# Mutating a minibinder against thiamine-phosphate synthase

The target is thiamine-phosphate synthase, an enzyme of vitamin B1 biosynthesis, from an Acidobacteriota bacterium. Its site is a surface of helices and adjoining loops that mixes nonpolar and charged residues.

Target sequence: MISTTSSSGAGSVPLTSSLLAISDRASLRISMADWLSALGKAGIGAVQIREKDLDDRDLYDLARLARTLLPPTTRLLVNGRLDVALAAGADGVHLPADGVPVGALRERFGEGVLIGRSTHTVEEVERARDEGADYVTFGPVFATPGKGAPVGLEGLARAAAAGVPVFALGGVTLERLGSLAGVGVAGVAAIRLFQSIQDLMEVARTAHEAFGRA

Starting binder, 71 residues: RRRRFDVDFDDFDDDLSPEDRRKVRRMFEILEDNPGLSNSQLISFFRFAPDVIDFAAFRVFFRVYLRLLLQ

This is the structural model for those sequences.
């Protein structure tokens, strides 16, 4: 019964995918519509719209497009803008590290929206857990140009043990999925890993092998 | 009862068109008239509000709402 797959209501359930694809339209060689459709066909289970330079109307239009093109079972998050997420029918919001407090949104909206949070230290992971985040991203795990020192697999392991789903972020490649799964994270979040649409089926298959799900 | 929305309509951003200001004010009036909304009812309200007042007014409404919530 697919009619109850509305991600906005009672279906605002935990993020169960091991893969969170993050948009960056400026680096794509194809249209956002083609990219979103390809993610859906490959069974990528979660997508975050992250387009900081779009004005409010264009971001809203993009989020609505994403909701339309992605299967209703795909979790859809909008970076930073809960208002856009609600208006577009997305499942929730991904908050930057310095964004609105997770706890304030959780208290007001209860379990009806997904809330993710960017984190860079175990203390931030623990705070997000205590405030009620549904998941966190944690990174950069591997060396990333223009970023500070990577947290590494040991740092990632400490974050993964904190008691909230952790998605590894920063320097994630197909070849690294096995070692990341071995750490105990819930999955991976990435921009570049998902941009070559001809590779998406292999990404999904490799994640399924490494994490037991896609 | 703790203050929910001590909304003074003079706190609205004066850059709004008169029509958009009325739309935003109406949304706050609805919330004030319905203080016992459950979390799911509130989410439904925010998900449908853009269809009622359009997205342009809705984003202003939500920004003001969030500011009040975080005070």

All structures and binding effects described here are computed, not measured. Each variant is compared with its parent, the best design up to that point.

## 1. F62Y

Phe62, in binder helix 3, rests against target Leu82, Asp83, Leu86 and Phe109. F62Y would be predicted to impair recognition of the target. True?

Prediction: True, and severely. Tyr62 keeps only the contact with Asp83. Binder Phe55 also loses target Val84 and Ala87, although binder Leu66 gains target Val100. The added hydroxyl probably fits poorly in this largely nonpolar patch.

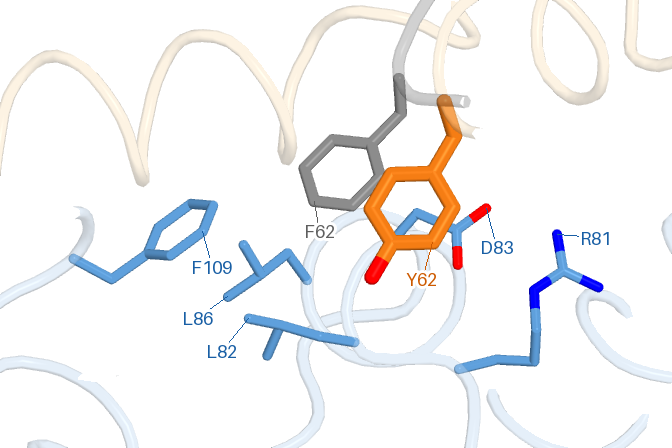
F62Y near target Leu82, Asp83, Leu86 and Phe109, with the old side chain gray, the new one orange and target residues blue. Only one of the repeated predictions is pictured each time, with dashes for its possible hydrogen bonds; the text goes by what most predictions agree on, which may be fewer bonds.

## 2. N39P

Asn39, in a binder loop, hydrogen-bonds to the backbone of target Arg108 and touches Phe109 and Gly110. Would you expect N39P to help the binder engage?

Prediction: No, it should greatly hinder engagement. The binder can no longer be placed reliably on the target. Proline cannot donate a hydrogen bond, and this parent may depend on that bond.

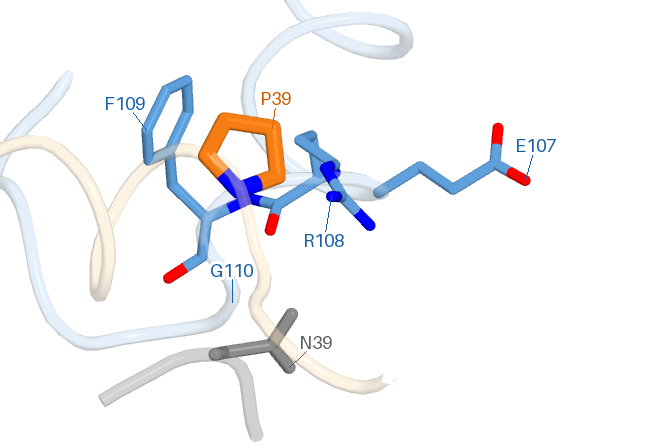
N39P overlaid on the parent's pose, beside target Arg108, Phe109 and Gly110.

## 3. N39E+L42F

Binder Asn39 bonds to the backbone of target Arg108, a residue that Leu42 of binder helix 2 also touches. Which direction does predicted binding move with N39E+L42F?

Prediction: Sharply downward, with no dependable bound structure. Glutamate lacks asparagine's side-chain donor, and phenylalanine may crowd the site, but their effects cannot be separated.

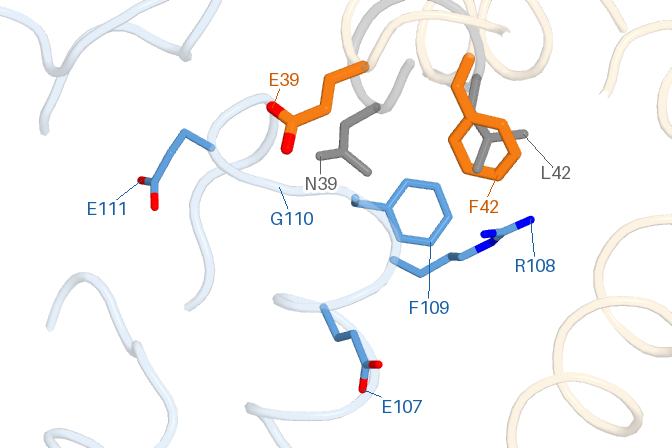
N39E+L42F beside target Glu107 through Glu111.

## 4. F62Q

Binder Phe62 covers target Leu82, Asp83, Leu86 and Phe109. Which tag do you expect for F62Q: better, worse or tie?

Prediction: Far worse, and the binder's position becomes uncertain. Since tyrosine also fares badly here, the patch seems to prefer a wholly nonpolar side chain.

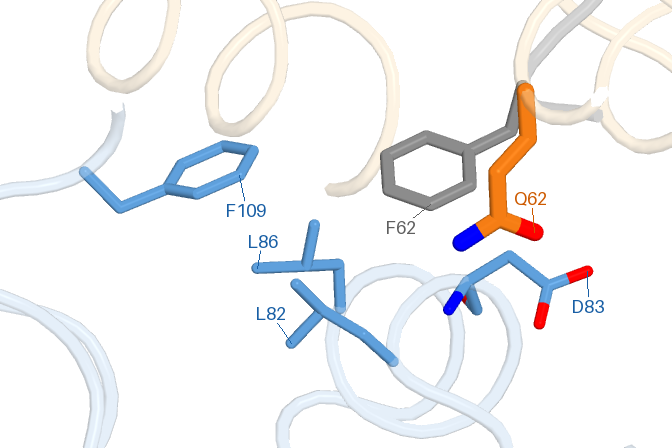
F62Q overlaid on the parent's pose, among target Leu82, Asp83, Leu86 and Phe109.

## 5. L42Q

Binder Leu42 leans against target Arg108. L42Q would impair modelled recognition. True?

Prediction: True, recognition would be badly impaired. No trustworthy complex emerges. Leucine may shield the hydrocarbon part of the arginine side chain, a role that suits polar glutamine less well.

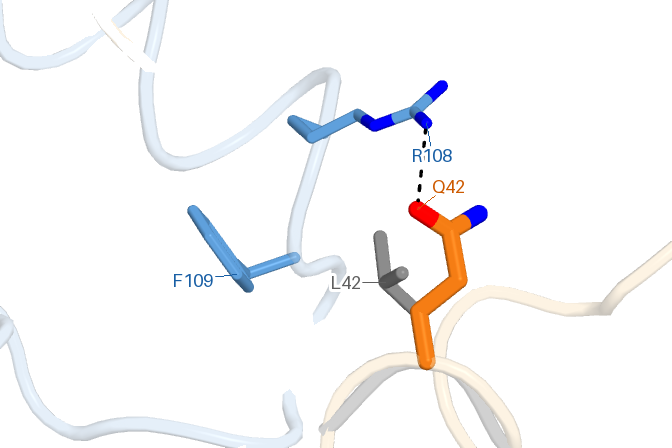
L42Q beside target Arg108 and Phe109.

## 6. F46Y+F55A

Phe46 of binder helix 2 meets target Leu86 and Phe109. Phe55 of binder helix 3 meets target Asp56, Tyr60, Val84 and Ala87. Would you expect F46Y+F55A to help engagement?

Prediction: No, it should hinder engagement severely, leaving the bound arrangement unresolved. A hydroxyl enters a nonpolar contact while alanine removes a broad packing surface, and either could be responsible.

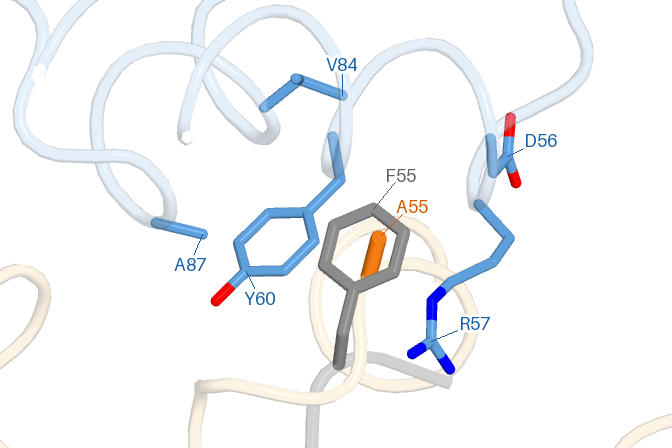
F55A near target Asp56, Arg57, Tyr60, Val84 and Ala87.

## 7. A56E

Ala56, in binder helix 3, has no lasting contact with the target. Which direction does computed binding move with A56E?

Prediction: Upward. Glu56 forms a salt bridge with target Arg57. The gain probably comes from a longer, negative side chain reaching a positive partner that alanine cannot. This variant becomes the parent.

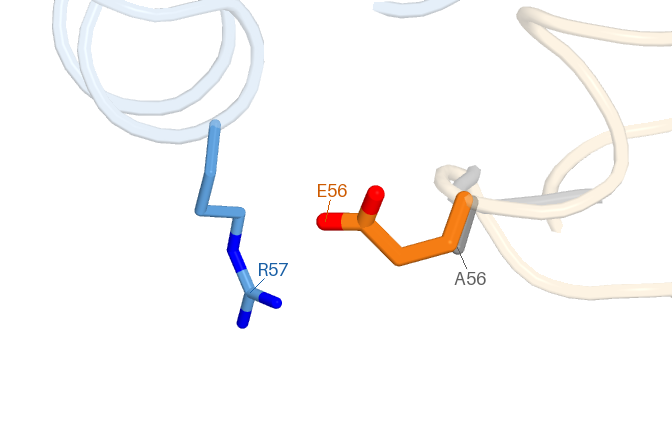
A56E beside target Arg57.

## 8. N39P+R47K

Binder Asn39 still bonds to the backbone of target Arg108. Arg47, in binder helix 2, touches target Leu86 and hydrogen-bonds to the backbone of target Ala90. Should N39P+R47K be tagged better, worse or tie?

Prediction: Much worse, with no reliable placement. Both backbone bonds are at risk. N39P alone is already harmful in the starting design, so lysine's share is unclear.

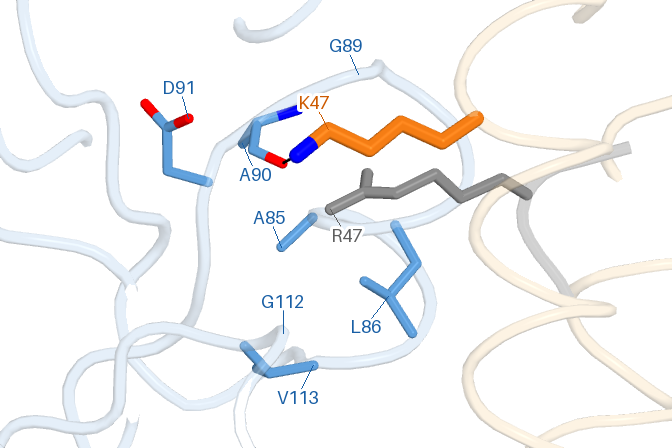
R47K near target Leu86, Gly89 and Ala90.

## 9. L69I

Leu69, late in binder helix 3, lies against target Arg108. L69I would impair predicted recognition. True?

Prediction: Not true; recognition should stay about steady. Ile69 keeps the contact, suggesting that either branching pattern fits. The parent retains leucine.

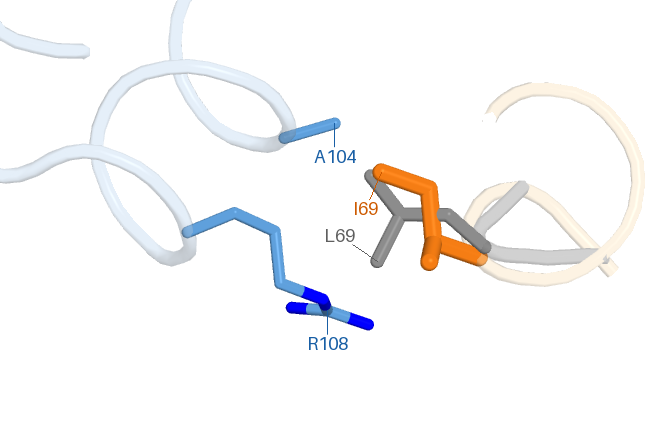
L69I beside target Ala104 and Arg108.

## 10. D54P+F55I

Binder Asp54, in the loop before helix 3, makes no persistent target contact. Its neighbor Phe55 touches target Asp56, Arg57, Tyr60, Val84 and Ala87. Would you expect D54P+F55I to help engagement?

Prediction: Yes, it should help. Pro54 makes no lasting contact either, and Ile55 keeps only target Asp56, Arg57 and Tyr60. Binder Ile43 gains target Leu86, binder Pro50 gains target Tyr60, and binder Arg47 shifts from target Leu86 to Gly89.

Proline may stiffen the loop, or the smaller isoleucine may let helix 2 settle differently, but neither is tested alone. Both join the parent.

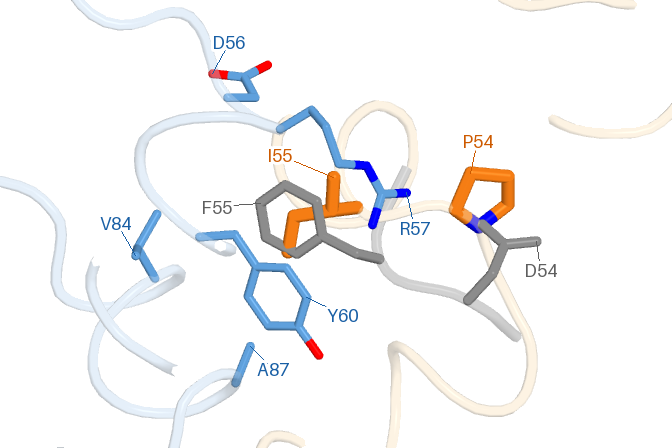
D54P+F55I near target Asp56, Arg57, Tyr60, Val84 and Ala87.

## 11. N39P+R47K

In this parent, binder Asn39 touches target Phe109 and Gly110 without its earlier hydrogen bond, and binder Arg47 touches target Gly89. Which way does modelled binding move with N39P+R47K?

Prediction: Nowhere; it stays roughly flat. Pro39 preserves the loop's contacts, while Lys47 only grazes target Leu86, Ala87 and Gly89. The contrast with variant 8 may arise because neither position now has a hydrogen bond to lose. The parent is unchanged.

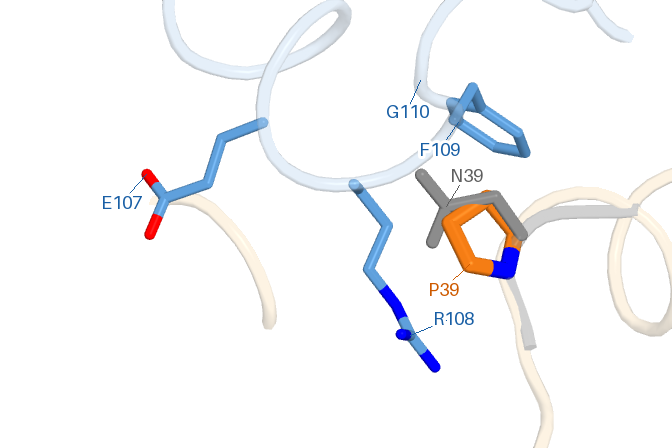
N39P, from the paired mutations, beside target Glu107 through Gly110.

## 12. N39P

Binder Asn39 sits against target Phe109 and Gly110. Which tag do you expect for N39P alone: better, worse or tie?

Prediction: Tie. Pro39 touches the same residues and is not adopted. Set beside variant 2, this suggests that a mutation's cost depends on what the old residue does in that particular parent.

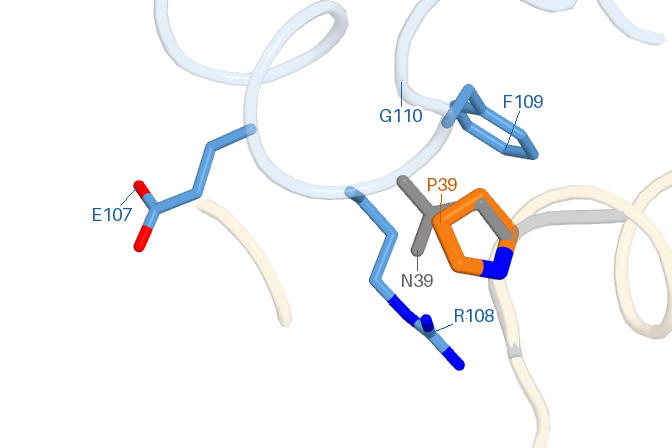
N39P near target Arg108, Phe109 and Gly110.

## 13. R47K+A49L

In binder helix 2, Arg47 contacts target Gly89, while Ala49 has no regular target partner. R47K+A49L would impair computed recognition. True?

Prediction: True, by a wide margin. Lys47 moves to target Leu86, and Leu49 finds no steady partner. Binder Ile43 loses target Leu86, and binder Leu70 loses target Val100. Lysine is tolerated in variant 11, so the bulkier leucine may be disturbing the helices, though no variant isolates it.

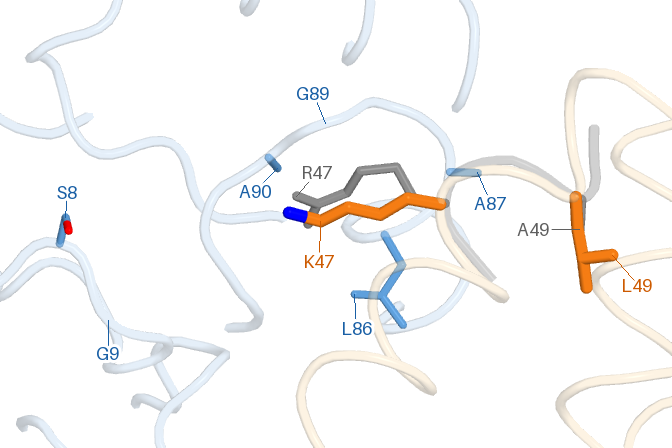
R47K+A49L with target Leu86, Ala87, Gly89 and Ala90.

## 14. N39P+F48N

Binder Asn39 meets target Phe109 and Gly110, while Phe48 of binder helix 2 makes no sustained target contact. Would you expect N39P+F48N to help engagement?

Prediction: Yes, engagement should improve. Pro39 holds the same contacts, Asn48 gains none, and binder Arg47 returns from target Gly89 to Leu86. Because N39P alone ties with this parent, the gain points to F48N, at least alongside proline.

The contacts do not clearly explain it; perhaps a polar residue suits this position away from the interface. Both mutations are carried forward.

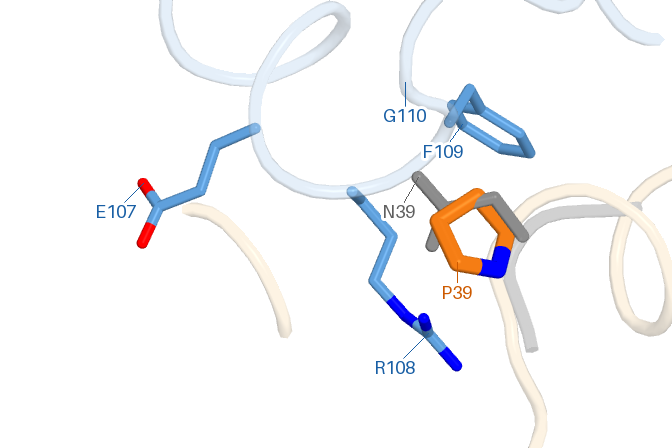
N39P beside target Glu107, Arg108, Phe109 and Gly110.

## 15. L66I

Leu66, in binder helix 3, only brushes target Val100 and Leu105. Which direction does predicted binding move with L66I?

Prediction: It stays essentially flat. Ile66 makes fuller contact with Val100, and binder Arg47 gains a hydrogen bond to the backbone of target Leu86. Extra contacts need not bring a predicted gain, and the parent keeps leucine.

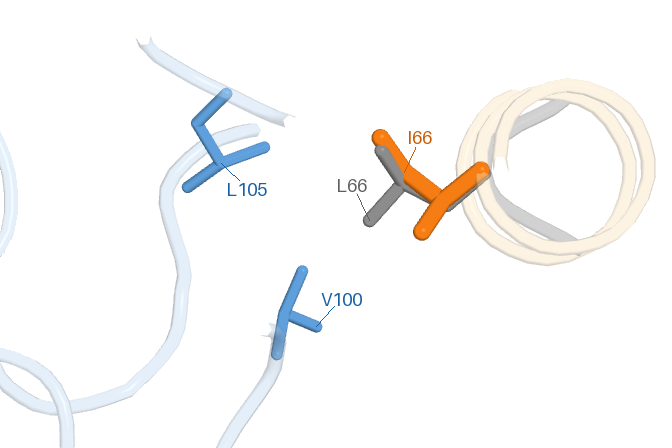
L66I beside target Val100 and Leu105.

## 16. E56W+R59N

Binder Glu56 forms a salt bridge with target Arg57. Binder Arg59, also in helix 3, forms one with target Asp56 and touches the like-charged target Arg81. Should E56W+R59N be tagged better, worse or tie?

Prediction: Far worse, with no convincing bound structure. Neutral residues cannot keep these salt bridges, a loss that probably outweighs any relief from repulsion. Neither mutation can be blamed alone.

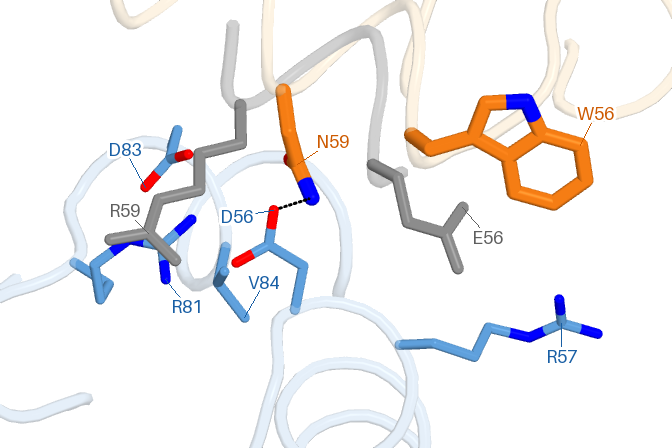
E56W+R59N near target Asp56, Arg57 and Arg81.

## 17. L69I

Binder Leu69 still touches target Arg108. In the current parent, L69I would impair modelled recognition. True?

Prediction: Not true; recognition should hold about level. Ile69 retains the contact, and binder Arg47 gains a hydrogen bond to the backbone of target Leu86. The two side chains again seem interchangeable, and the parent stands.

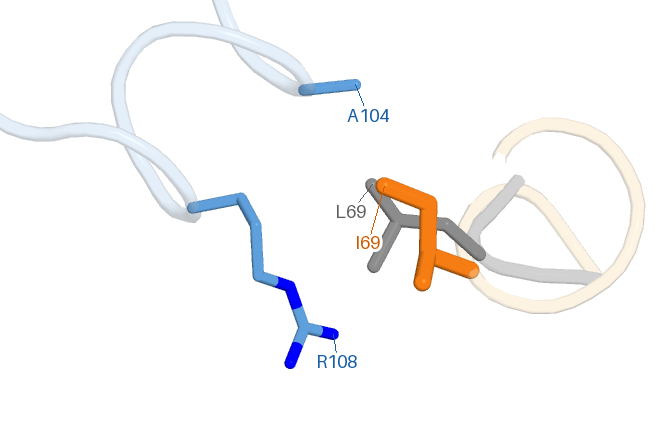
L69I near target Ala104 and Arg108.

## 18. R47K+F62G

Binder Arg47 touches target Leu86 and bonds to the backbone of target Ala90. Binder Phe62 meets target Leu82, Asp83, Leu86 and Phe109. Would you expect R47K+F62G to help engagement?

Prediction: No, it should hinder engagement greatly. The binder's placement is uncertain. Glycine removes the ring and tends to destabilize helices, making it the likelier cause given the other losses at position 62, although lysine may contribute.

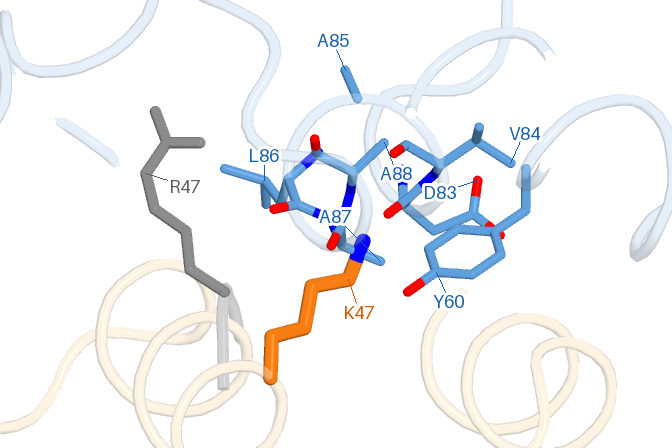
R47K overlaid on the parent's pose, with target Tyr60 and Asp83 through Ala88.

## The resulting design

The best design is variant 14, which carries N39P+F48N+D54P+F55I+A56E. It is predicted to be far better than the start, and its interface is modelled with confidence.

Final sequence: RRRRFDVDFDDFDDDLSPEDRRKVRRMFEILEDNPGLSPSQLISFFRNAPDVIPIEAFRVFFRVYLRLLLQ

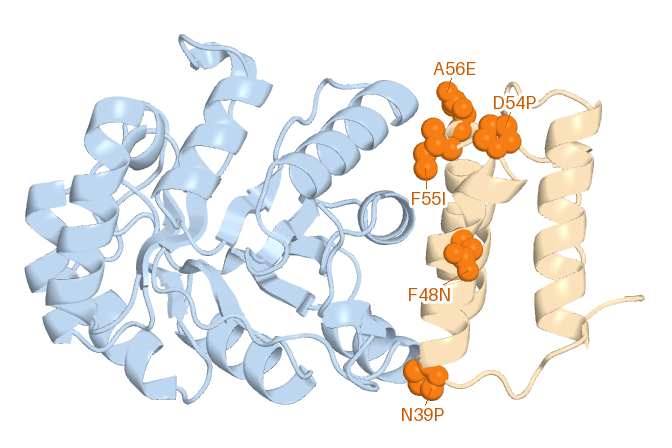
The final complex, with the target pale blue, the binder pale orange and side chains that differ from the start as orange spheres.

## What this target wants from a binder

The predictions favor a nonpolar center, with binder Phe46 and Phe62 against target Leu86 and Phe109. Around it, binder Leu42 and Ile43 also meet target Phe109, and binder Phe58 meets target Asp83 and Ala87. Target Arg108 makes a hydrogen bond with binder Tyr65 and accepts either leucine or isoleucine at binder position 69.

They also favor complementary charges: binder Glu56 opposite target Arg57, and binder Arg59 opposite target Asp56. On the binder, Pro54 and Ile55 are favored as a pair, as is polar Asn48 alongside Pro39.

They disfavor polar replacements at binder positions 42 and 62, removing both salt bridges, and the combinations F46Y+F55A, R47K+A49L and R47K+F62G. They tolerate proline at binder position 39 only in a parent whose Asn39 lacks the backbone hydrogen bond, so a rejected mutation can be worth revisiting once the interface shifts.